Designing an antibody against a charged helical surface of an HPt domain

How does an antibody grip a helical surface on which glutamates and arginines lie among small nonpolar patches? Charged groups are comfortable in water, so covering them costs energy unless the binder supplies suitable partners. This is the problem posed by the target, an HPt domain-containing protein from Rhodoblastus.

Target sequence: MSLAHDEQNRSAPSCPIDLVHLSRQTMGDRALEHEVLALFERQASHIGGKLTTLETGADHVVRADLAHKLKGSARAVGAFAVAKAAENYEHSARAGLMRAMDSRQLQEALAEALGALRELNG

Starting antibody Fv: VH: EVQLVESGGDLVKPGGSLKLSCAASRFNFSFSIMSWVRQTPDKRLEWVATIYLDLFLTYYPDSVKGRFTISRDNAKNTLYLQMSSLRSEDTAMYYCARRRLSALAYWGQGTSVTVSS VL: DVVMTQTPLSLPVSLGDQASISCRSSQSLLDSNGNTNLHWYLQKPGQSPKVLMYKVSNRFSGVSDRFSGSGSGTDFTLKISRVEAEDLGVYFCSQYTQGRYTFGAGTKLELK

A model of the two together, with the target as the first chain:
């Protein structure tokens, strides 16, 4: 789809939140943008916290389901690096084949998104 | 805005141990990837440790692996570096740093460690 | 480890000069996400290092537009269009790859 190609082109890997995407999703409503970002911050912090404290092994379904939720929330606000990392994490978790790289990449994306949001909100 | 204040640097003898602290404020410490970097007397910079959000996801160069341990206490907004089996080549100014956009974007003022007989 | 080689190690200038600092890495710094994780830092006399440029060409907040970064793969350049006294100090390039950082040896920008 041409739109997905455009989003990847505008969503440079160095940008934690695609603000053009967010503005489109909220029809340019600044108050709604702040609310959606605040919701994502809470959800991503909650899910990120759980994923970093869960024991390995028999919890792969729980990890996959949490990553799936994070993926959806991230796509909605334009946090495409988080969404991509969460998708990879979900895929590996469902296969029972978690790799250190999947966790590292997810934690890097989360740190950028949540760190940036806290700085923007003051 | 971001504030990082290192402490705990001291004069120690070879073979000794020292624990450095970095007090962090004015950012989301719990969801920040943090590093220690040292500057040796010849002014070269050497990265010495990184800790991710997972307390066990840590990285070290070979020069300090097995002797240094990075840790964090998110409830206290504090980063630590436990150094043991210290050598004269560990003499340096030690900085904590916060990662942004893969760069070490914010640095503290440093704490001085001297390893000398 | 990725080795970073800076040239020159010392760069004497007059105020108002253009300055150019080179950094070469022992392997490509392009990662699987399309980022080139080459960064520049300035350490002014008596201060800690401060980030100047990130991911090759992006200025960090508050950095003068007299600074520009360029390059790709293994070869990178930092340029200062007109050197001012506040620009004097030691410039470091660094790379990030898979959780690890390495730095160049530094380039001291100093008055002739």
């Amino acid at each position: 789809m041409s739109l997905a190609h455009d989003e990847q082109n505008r969503s440079a890997p160095s940008c934690p939140i695609d603000l053009v995407h967010l503005s489109r999703q909220t029809m340019g409503d600044r108050a709604l943008e702040h609310e959606v970002l605040a919701l994502f911050e809470r959800q991503a912090s909650h899910i990120g916290g759980k994923l970093t404290t869960l024991e390995t092994g028999a919890d792969h379904v729980v990890r996959a389901d949490l990553a799936h939720k994070l993926k959806g929330s991230a796509r909605a606000v334009g946090a495409f690096a988080v969404a991509k990392a969460a998708e990879n994490y979900e895929h590996s978790a469902r296969a029972g084949l978690m790799r250190a790289m999947d966790s590292r990449q997810l934690q890097e994306a989360l740190a950028e998104a949540l760190g940036a949001l806290r700085e923007l909100n003051g | 805005e971001v504030q990082l204040v290192e402490s705990g640097g001291d004069l120690v003898k070879p073979g000794g141990s020292l624990k450095l602290s970095c007090a962090a404020s004015r950012f989301n410490f719990s969801f920040s990837i943090m590093s220690w970097v040292r500057q040796t007397p010849d002014k070269r910079l050497e990265w010495v440790a990184t800790i991710y959000l997972d307390l066990f996801l840590t990285y070290y160069p070979d020069s300090v692996k097995g002797r240094f341990t990075i840790s964090r206490d998110n409830a206290k907004n504090t980063l630590y570096l436990q150094m043991s089996s210290l050598r004269s080549e560990d003499t340096a100014m030690y900085y904590c740093a916060r990662r942004r956009l893969s760069a070490l974007a914010y640095w503290g003022q440093g704490t001085s460690v001297t390893v000398s007989s | 480890d990725v080795v970073m080689t800076q040239t020159p190690l010392s760069l004497p200038v007059s105020l108002g000069d253009q300055a150019s600092i080179s950094c070469r890495s022992s392997q490509s710094l392009l990662d699987s996400n399309g980022n080139t994780n080459l960064h520049w830092y300035l350490q002014k006399p008596g201060q800690s290092p401060k980030v100047l440029m990130y991911k090759v060409s992006n200025r960090f907040s508050g950095v003068s537009d007299r600074f520009s970064g360029s390059g790709s793969g293994t070869d990178f350049t930092l340029k200062i269009s007109r050197v001012e006294a506040e620009d004097l100090g030691v410039y470091f390039c660094s790379q990030y790859t898979q959780g690890r950082y390495t730095f160049g040896a530094g380039t001291k920008l100093e008055l002739k």

All structures and binding effects described here are computed, not measured. Antibody residues are marked HC (heavy chain) or LC (light chain) and numbered sequentially along each chain; unmarked residues belong to the target. Each candidate is made from, and compared with, the best design so far, called the parent.

What happens with HC D54->N/Y59->V/R98->Y/L101->A?

Prediction: This candidate scores below the parent. In the parent, the backbone of HC D54 hydrogen-bonds to Q107, HC Y59 lies against and hydrogen-bonds to R104, HC R98 forms a salt bridge with E119, and HC L101 meets E112 through both packing and a backbone hydrogen bond. The candidate cannot be placed reliably on the target, and the loss cannot be traced to any one replacement.

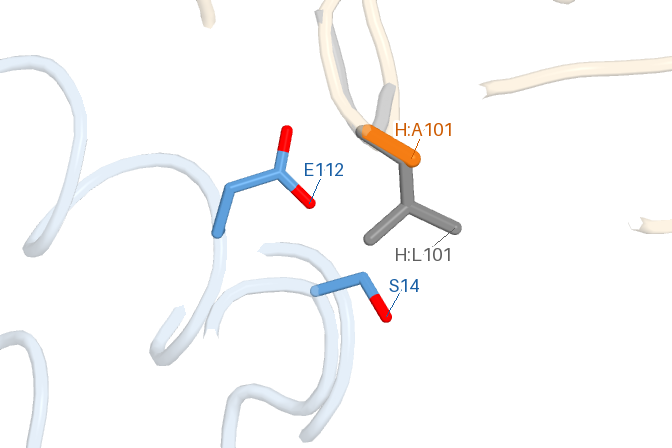
HC L101->A is drawn on the parent's pose near S14 and E112, with the old side chain gray, the new one orange and target residues blue. Only one of the repeated predictions is pictured each time, with dashes for its possible hydrogen bonds; the text counts only contacts that most of the models share.

How does HC L101->S fare alone?

Prediction: It is expected to hurt greatly. The parent's leucine, in CDR-H3, rests against E112, whereas with serine the model finds no dependable binding arrangement. Serine could in principle keep the backbone hydrogen bond, so the missing nonpolar bulk is the likelier cause.

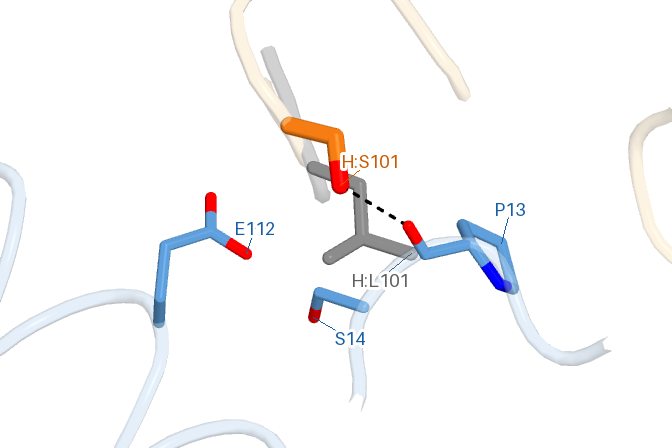
HC L101->S is shown with target P13, S14 and E112.

What does HC S30->R do in CDR-H1?

Prediction: By the model, the candidate is far less likely to bind. HC S30 has no consistent contact with the target, and the placement of the arginine variant is uncertain. The contacts do not explain this result.

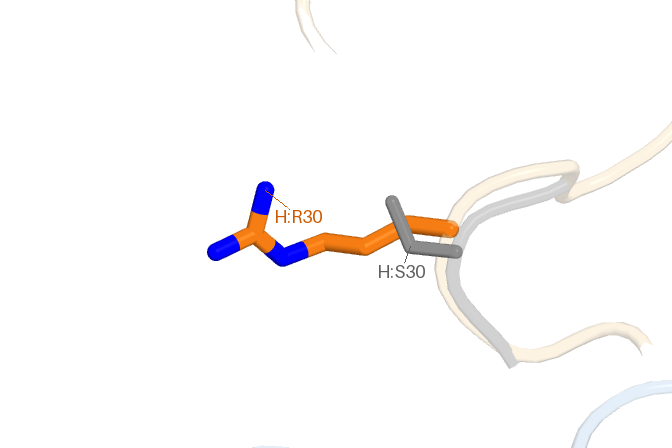
HC S30->R appears on the parent's pose, with no target residue near enough to draw.

What about HC I33->S, further along that loop?

Prediction: It scores far below the parent. The isoleucine sits against E108 and A111, and no reliable complex emerges with serine. A branched hydrocarbon can cover alanine's methyl group and glutamate's carbon stem, a job for which serine is probably too short and polar.

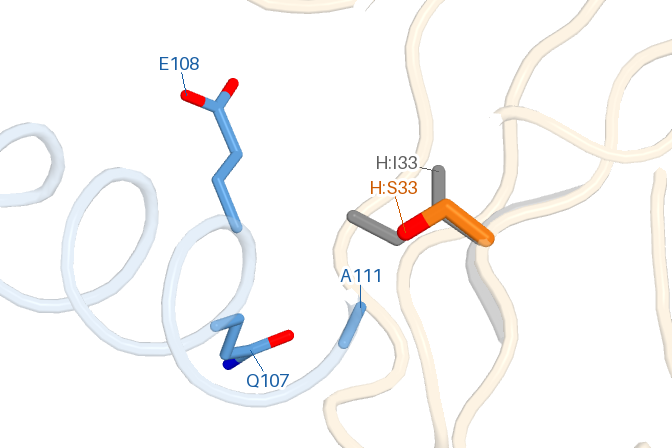
HC I33->S is overlaid on the parent's pose beside target Q107, E108 and A111.

How does the pair HC N28->V/F31->Y compare?

Prediction: This candidate is predicted to bind much more tightly and becomes the parent. HC V28 lies against R118, as the asparagine did. HC F31 touched S45, G48 and L114; the tyrosine keeps S45 and L114, trades G48 for R118, and hydrogen-bonds to E41. The antibody also shifts, bringing HC D54 against T52 and LC Y54 against S14. Adding a hydroxyl while keeping the ring plausibly suits this partly polar patch, though the valine and the shift may also contribute.

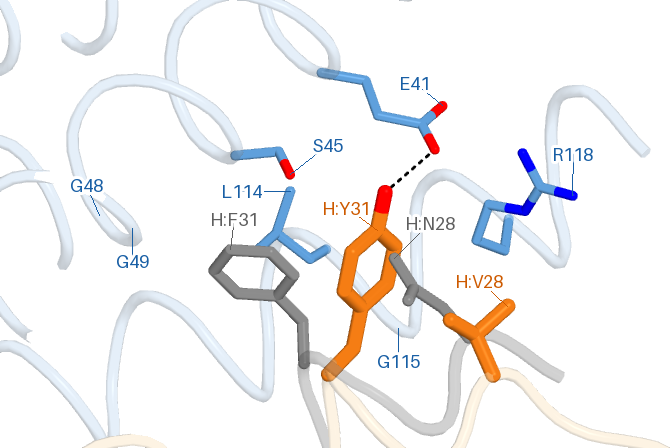
HC N28->V/F31->Y is shown with target residues including E41, S45, L114 and R118.

What follows from HC Y31->D?

Prediction: The replacement is predicted to be very harmful. Tyrosine's bond to E41 and its packing on S45, L114 and R118 give way to a complex the model cannot settle. Aspartate removes the ring and would put negative charge near E41, and either could be costly.

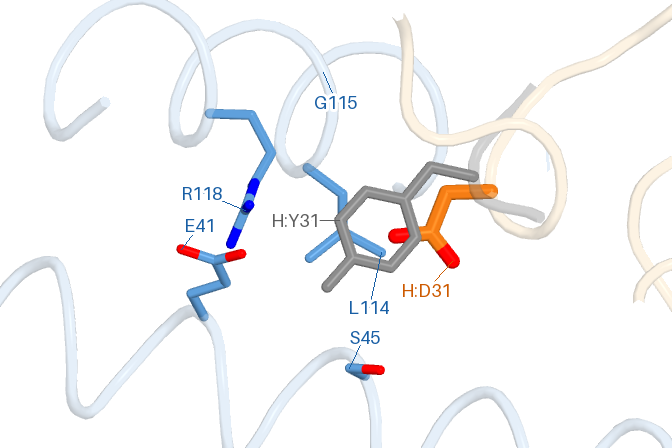
HC Y31->D is set on the parent's pose near target E41, S45, L114 and R118.

What is the effect of HC D54->N/L57->D/L101->F together with LC G99->Q?

Prediction: The combination is expected to help, and all four replacements are carried forward. HC N54 keeps its backbone bond to Q107 and adds a hydrogen bond to the backbone of T52, perhaps because an amide can donate where aspartate cannot. HC D57 hydrogen-bonds to Q107, whereas the leucine leaned on R104. HC F101 retains the contacts with S14 and E112 and extends to P16. LC Q99 rests against R104, which glycine only grazed. Their separate contributions are unknown.

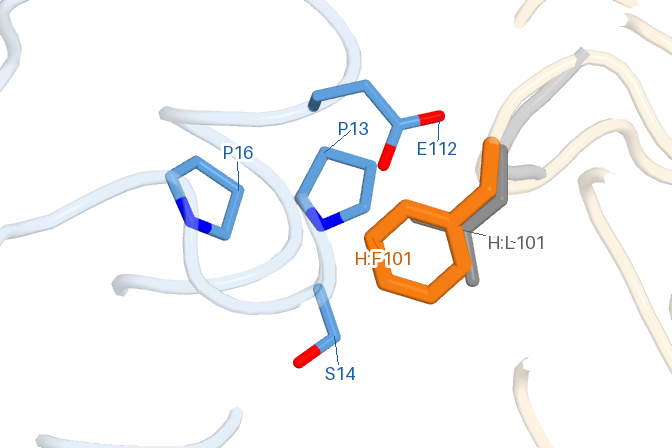
HC L101->F is shown with target P13, S14, P16 and E112.

How does the new parent respond to HC Y52->D/R99->K?

Prediction: Binding is predicted to be much weaker. In the parent, HC Y52 spans R104, Q107 and E108 and hydrogen-bonds to E108, which also forms a salt bridge with HC R99. The candidate has no trustworthy placement. Aspartate may repel E108, and lysine keeps arginine's charge without its flat hydrogen-bonding head, but the two effects cannot be separated.

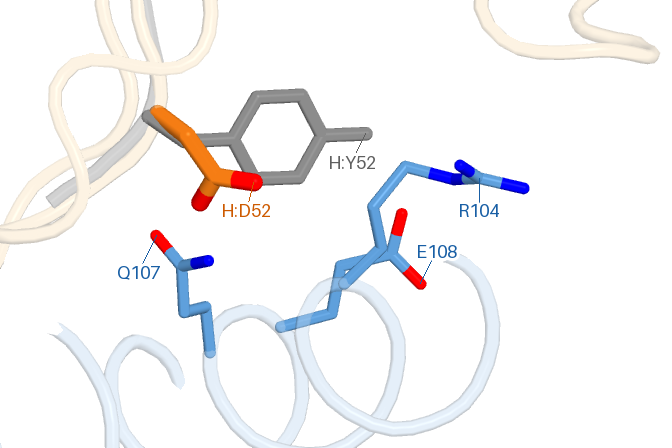
HC Y52->D is drawn on the parent's pose beside target R104, Q107 and E108.

And what of HC Y52->I/Y59->R?

Prediction: This pair scores far below the parent. Both tyrosines lie against R104, and without them the model cannot position the antibody with confidence. Isoleucine has no hydroxyl to offer E108, while the new arginine may repel R104. HC Y52 looks valuable, although neither candidate changes it alone.

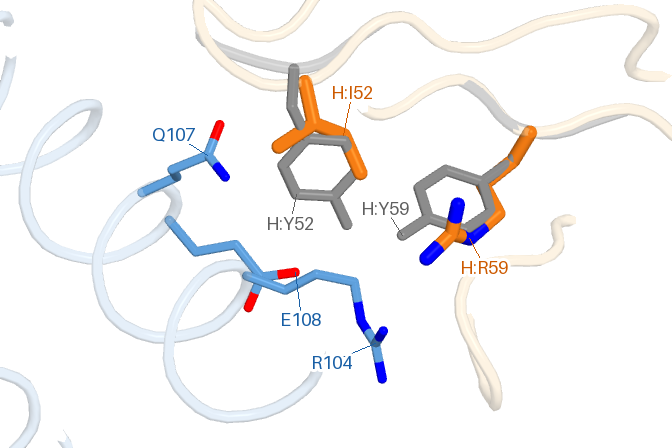
HC Y52->I/Y59->R is overlaid on the parent's pose with target R104, Q107 and E108.

What comes of exchanging rings with HC F101->H?

Prediction: The candidate is predicted to bind more weakly. Histidine keeps the backbone bond to E112 and the contact with S14 but no longer packs against P16 or E112. Its smaller, more polar ring seems to cover this patch less well, in keeping with the earlier serine result.

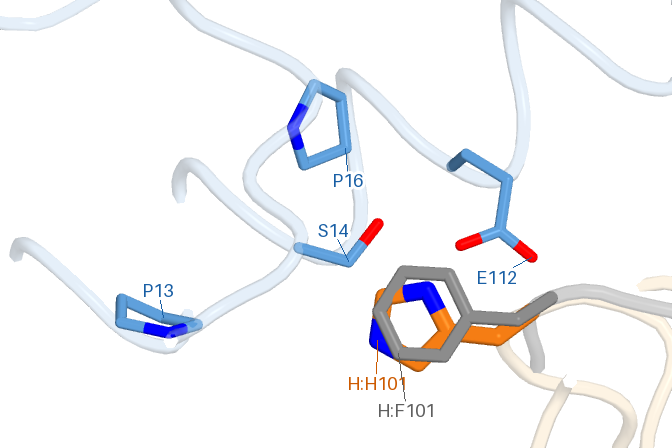
HC F101->H is shown beside target P13, S14, P16 and E112.

What does HC L55->P do in CDR-H2?

Prediction: It scores above the parent and is carried forward. Neither leucine nor proline makes a lasting target contact here, although elsewhere HC Y31 picks up packing against S45 in this comparison. Proline restricts the backbone and may steady the loop in a useful shape, but the contacts alone give no clear explanation.

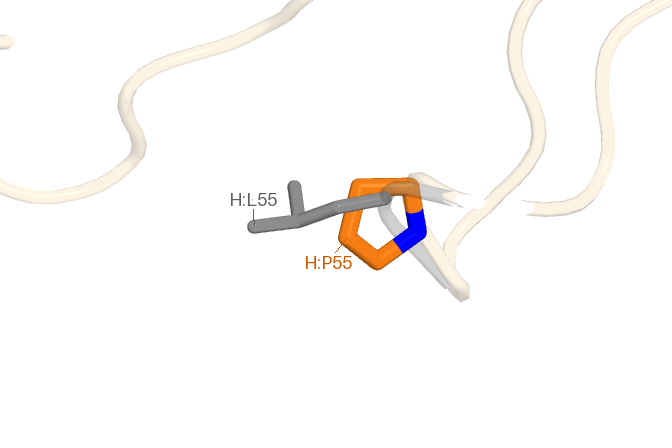
HC L55->P is shown, with no target residue close enough to include.

How does HC F101->L/S102->Y fare?

Prediction: The pair is predicted to be harmless, scoring about level with the parent, which stays. HC L101 keeps the backbone bond to E112 and packs there instead of on P16. HC S102 only brushed E112, whereas the tyrosine touches and hydrogen-bonds to E108. Meanwhile LC Y96 loses its own bond to E108, so gains and losses may cancel.

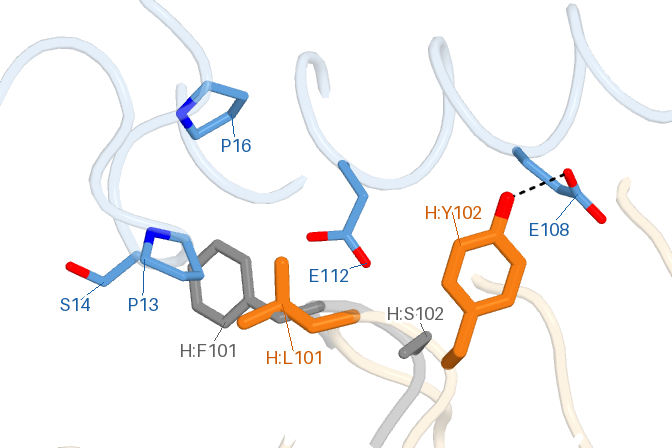
HC F101->L/S102->Y is shown with target S14, P16, E108 and E112.

What happens with HC R100->Y in CDR-H3?

Prediction: This replacement is expected to hurt badly. Arginine forms salt bridges with E112 and E119, while tyrosine merely skims S14, P16 and E112. New contacts from HC R99 to E108 and from LC Y54 to the backbone of S14 do not compensate. This acidic stretch of helix appears to need a positive partner.

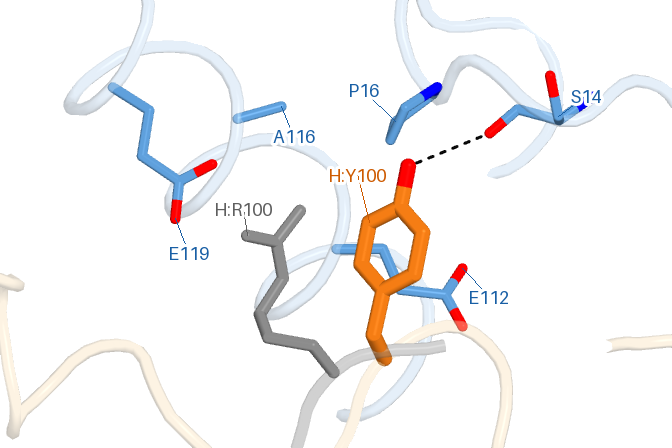
HC R100->Y is shown among target S14, P16, E112, A116 and E119.

Where does HC Y31->N/R100->H stand?

Prediction: The candidate is much less likely to bind, by the model. HC N31 hydrogen-bonds to S45 and touches L114 but lacks tyrosine's bond to E41. HC H100 rests on G115 without the salt bridges to E112 and E119, as might be expected of a shorter, mostly neutral side chain. The antibody shifts, and HC V28 leaves R118. Both replacements may contribute to the loss.

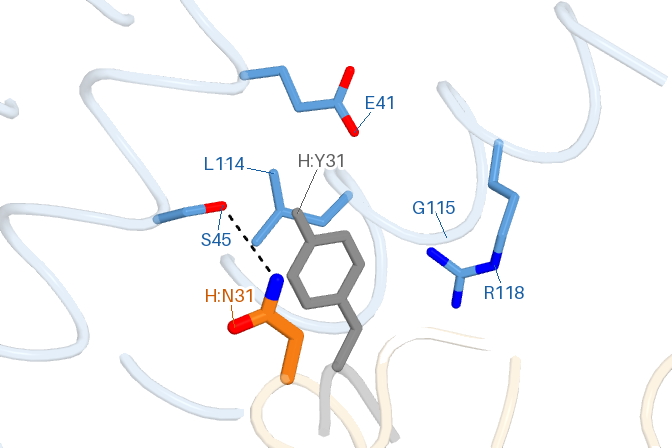
HC Y31->N is shown with target E41, S45, L114 and R118.

What results from HC Y31->F/N54->D?

Prediction: It scores far below the parent. Phenylalanine lies against S45, G48 and L114 but cannot hydrogen-bond to E41. HC D54 touches T52 and keeps its backbone bond to Q107, yet loses the bond to the backbone of T52. Since the shapes change little, the missing hydrogen bonds are the likely cause, in unknown proportion.

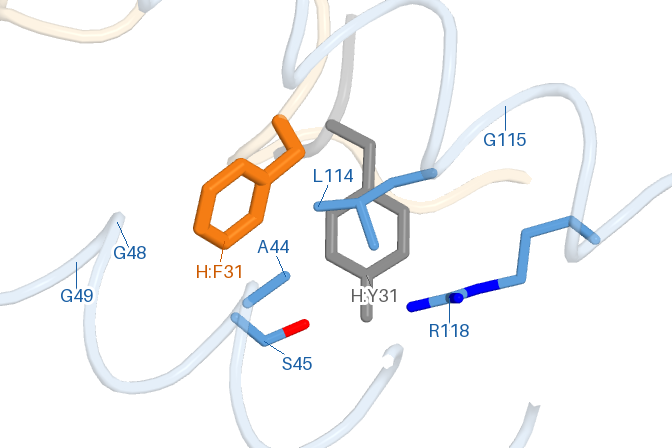
HC Y31->F is shown with target S45, G48, L114 and R118.

How does a positive charge fare in HC Y31->K?

Prediction: The candidate is predicted to bind much more weakly. Lysine touches L114 but loses tyrosine's contacts with E41 and S45, and its charge lands near R118, which probably repels it. Elsewhere HC D57 gains a salt bridge and HC T58 a backbone bond to R104, while hydrogen bonds from HC Y52 to E108 and from HC Y59 to R104 disappear. With E41 and R118 both nearby, this position seems to suit neither charge.

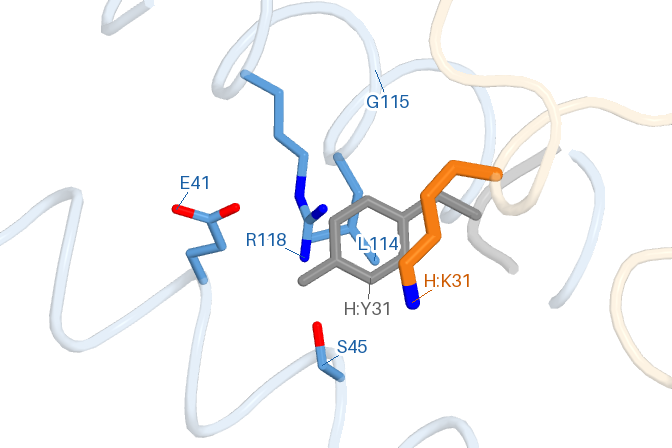
HC Y31->K is shown with target E41, S45, L114 and R118.

The best design overall carries HC N28->V/F31->Y/D54->N/L55->P/L57->D/L101->F and LC G99->Q. It is predicted to bind much more tightly than the starting antibody, and its interface is modelled with confidence.

Final sequence: VH: EVQLVESGGDLVKPGGSLKLSCAASRFVFSYSIMSWVRQTPDKRLEWVATIYLNPFDTYYPDSVKGRFTISRDNAKNTLYLQMSSLRSEDTAMYYCARRRFSALAYWGQGTSVTVSS VL: DVVMTQTPLSLPVSLGDQASISCRSSQSLLDSNGNTNLHWYLQKPGQSPKVLMYKVSNRFSGVSDRFSGSGSGTDFTLKISRVEAEDLGVYFCSQYTQQRYTFGAGTKLELK

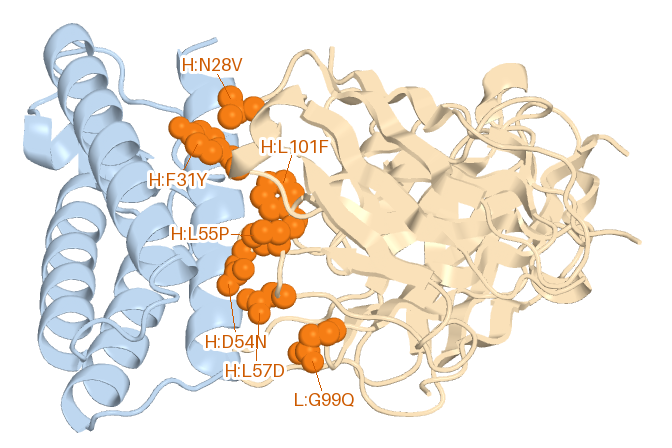
The whole complex shows the target in pale blue and the antibody in pale orange, with side chains that differ from the start as orange spheres.

The predictions favor a binder that meets the target's acidic helix with positive charge, above all HC R100 between E112 and E119. Nearby, E108 is held by HC R99, HC Y52 and LC Y96, none of them tested alone. The predictions also favor tyrosine at HC 31, whose ring covers S45 and L114 while its hydroxyl reaches E41, and nonpolar bulk at HC 33 and HC 101: isoleucine at the former, and phenylalanine or perhaps leucine at the latter.

Proline at HC 55 is predicted to help without steady contact. HC V28 against R118, HC N54 and HC D57 bonding around T52 and Q107, and LC Q99 beside R104 are supported only as parts of combinations.

The predictions argue against serine at HC 33 or HC 101, histidine at HC 101, either charge at HC 31, arginine at HC 30, and giving up arginine at HC 100. Less certainly, they also argue against replacing the tyrosines at HC 52 and HC 59 that cover R104.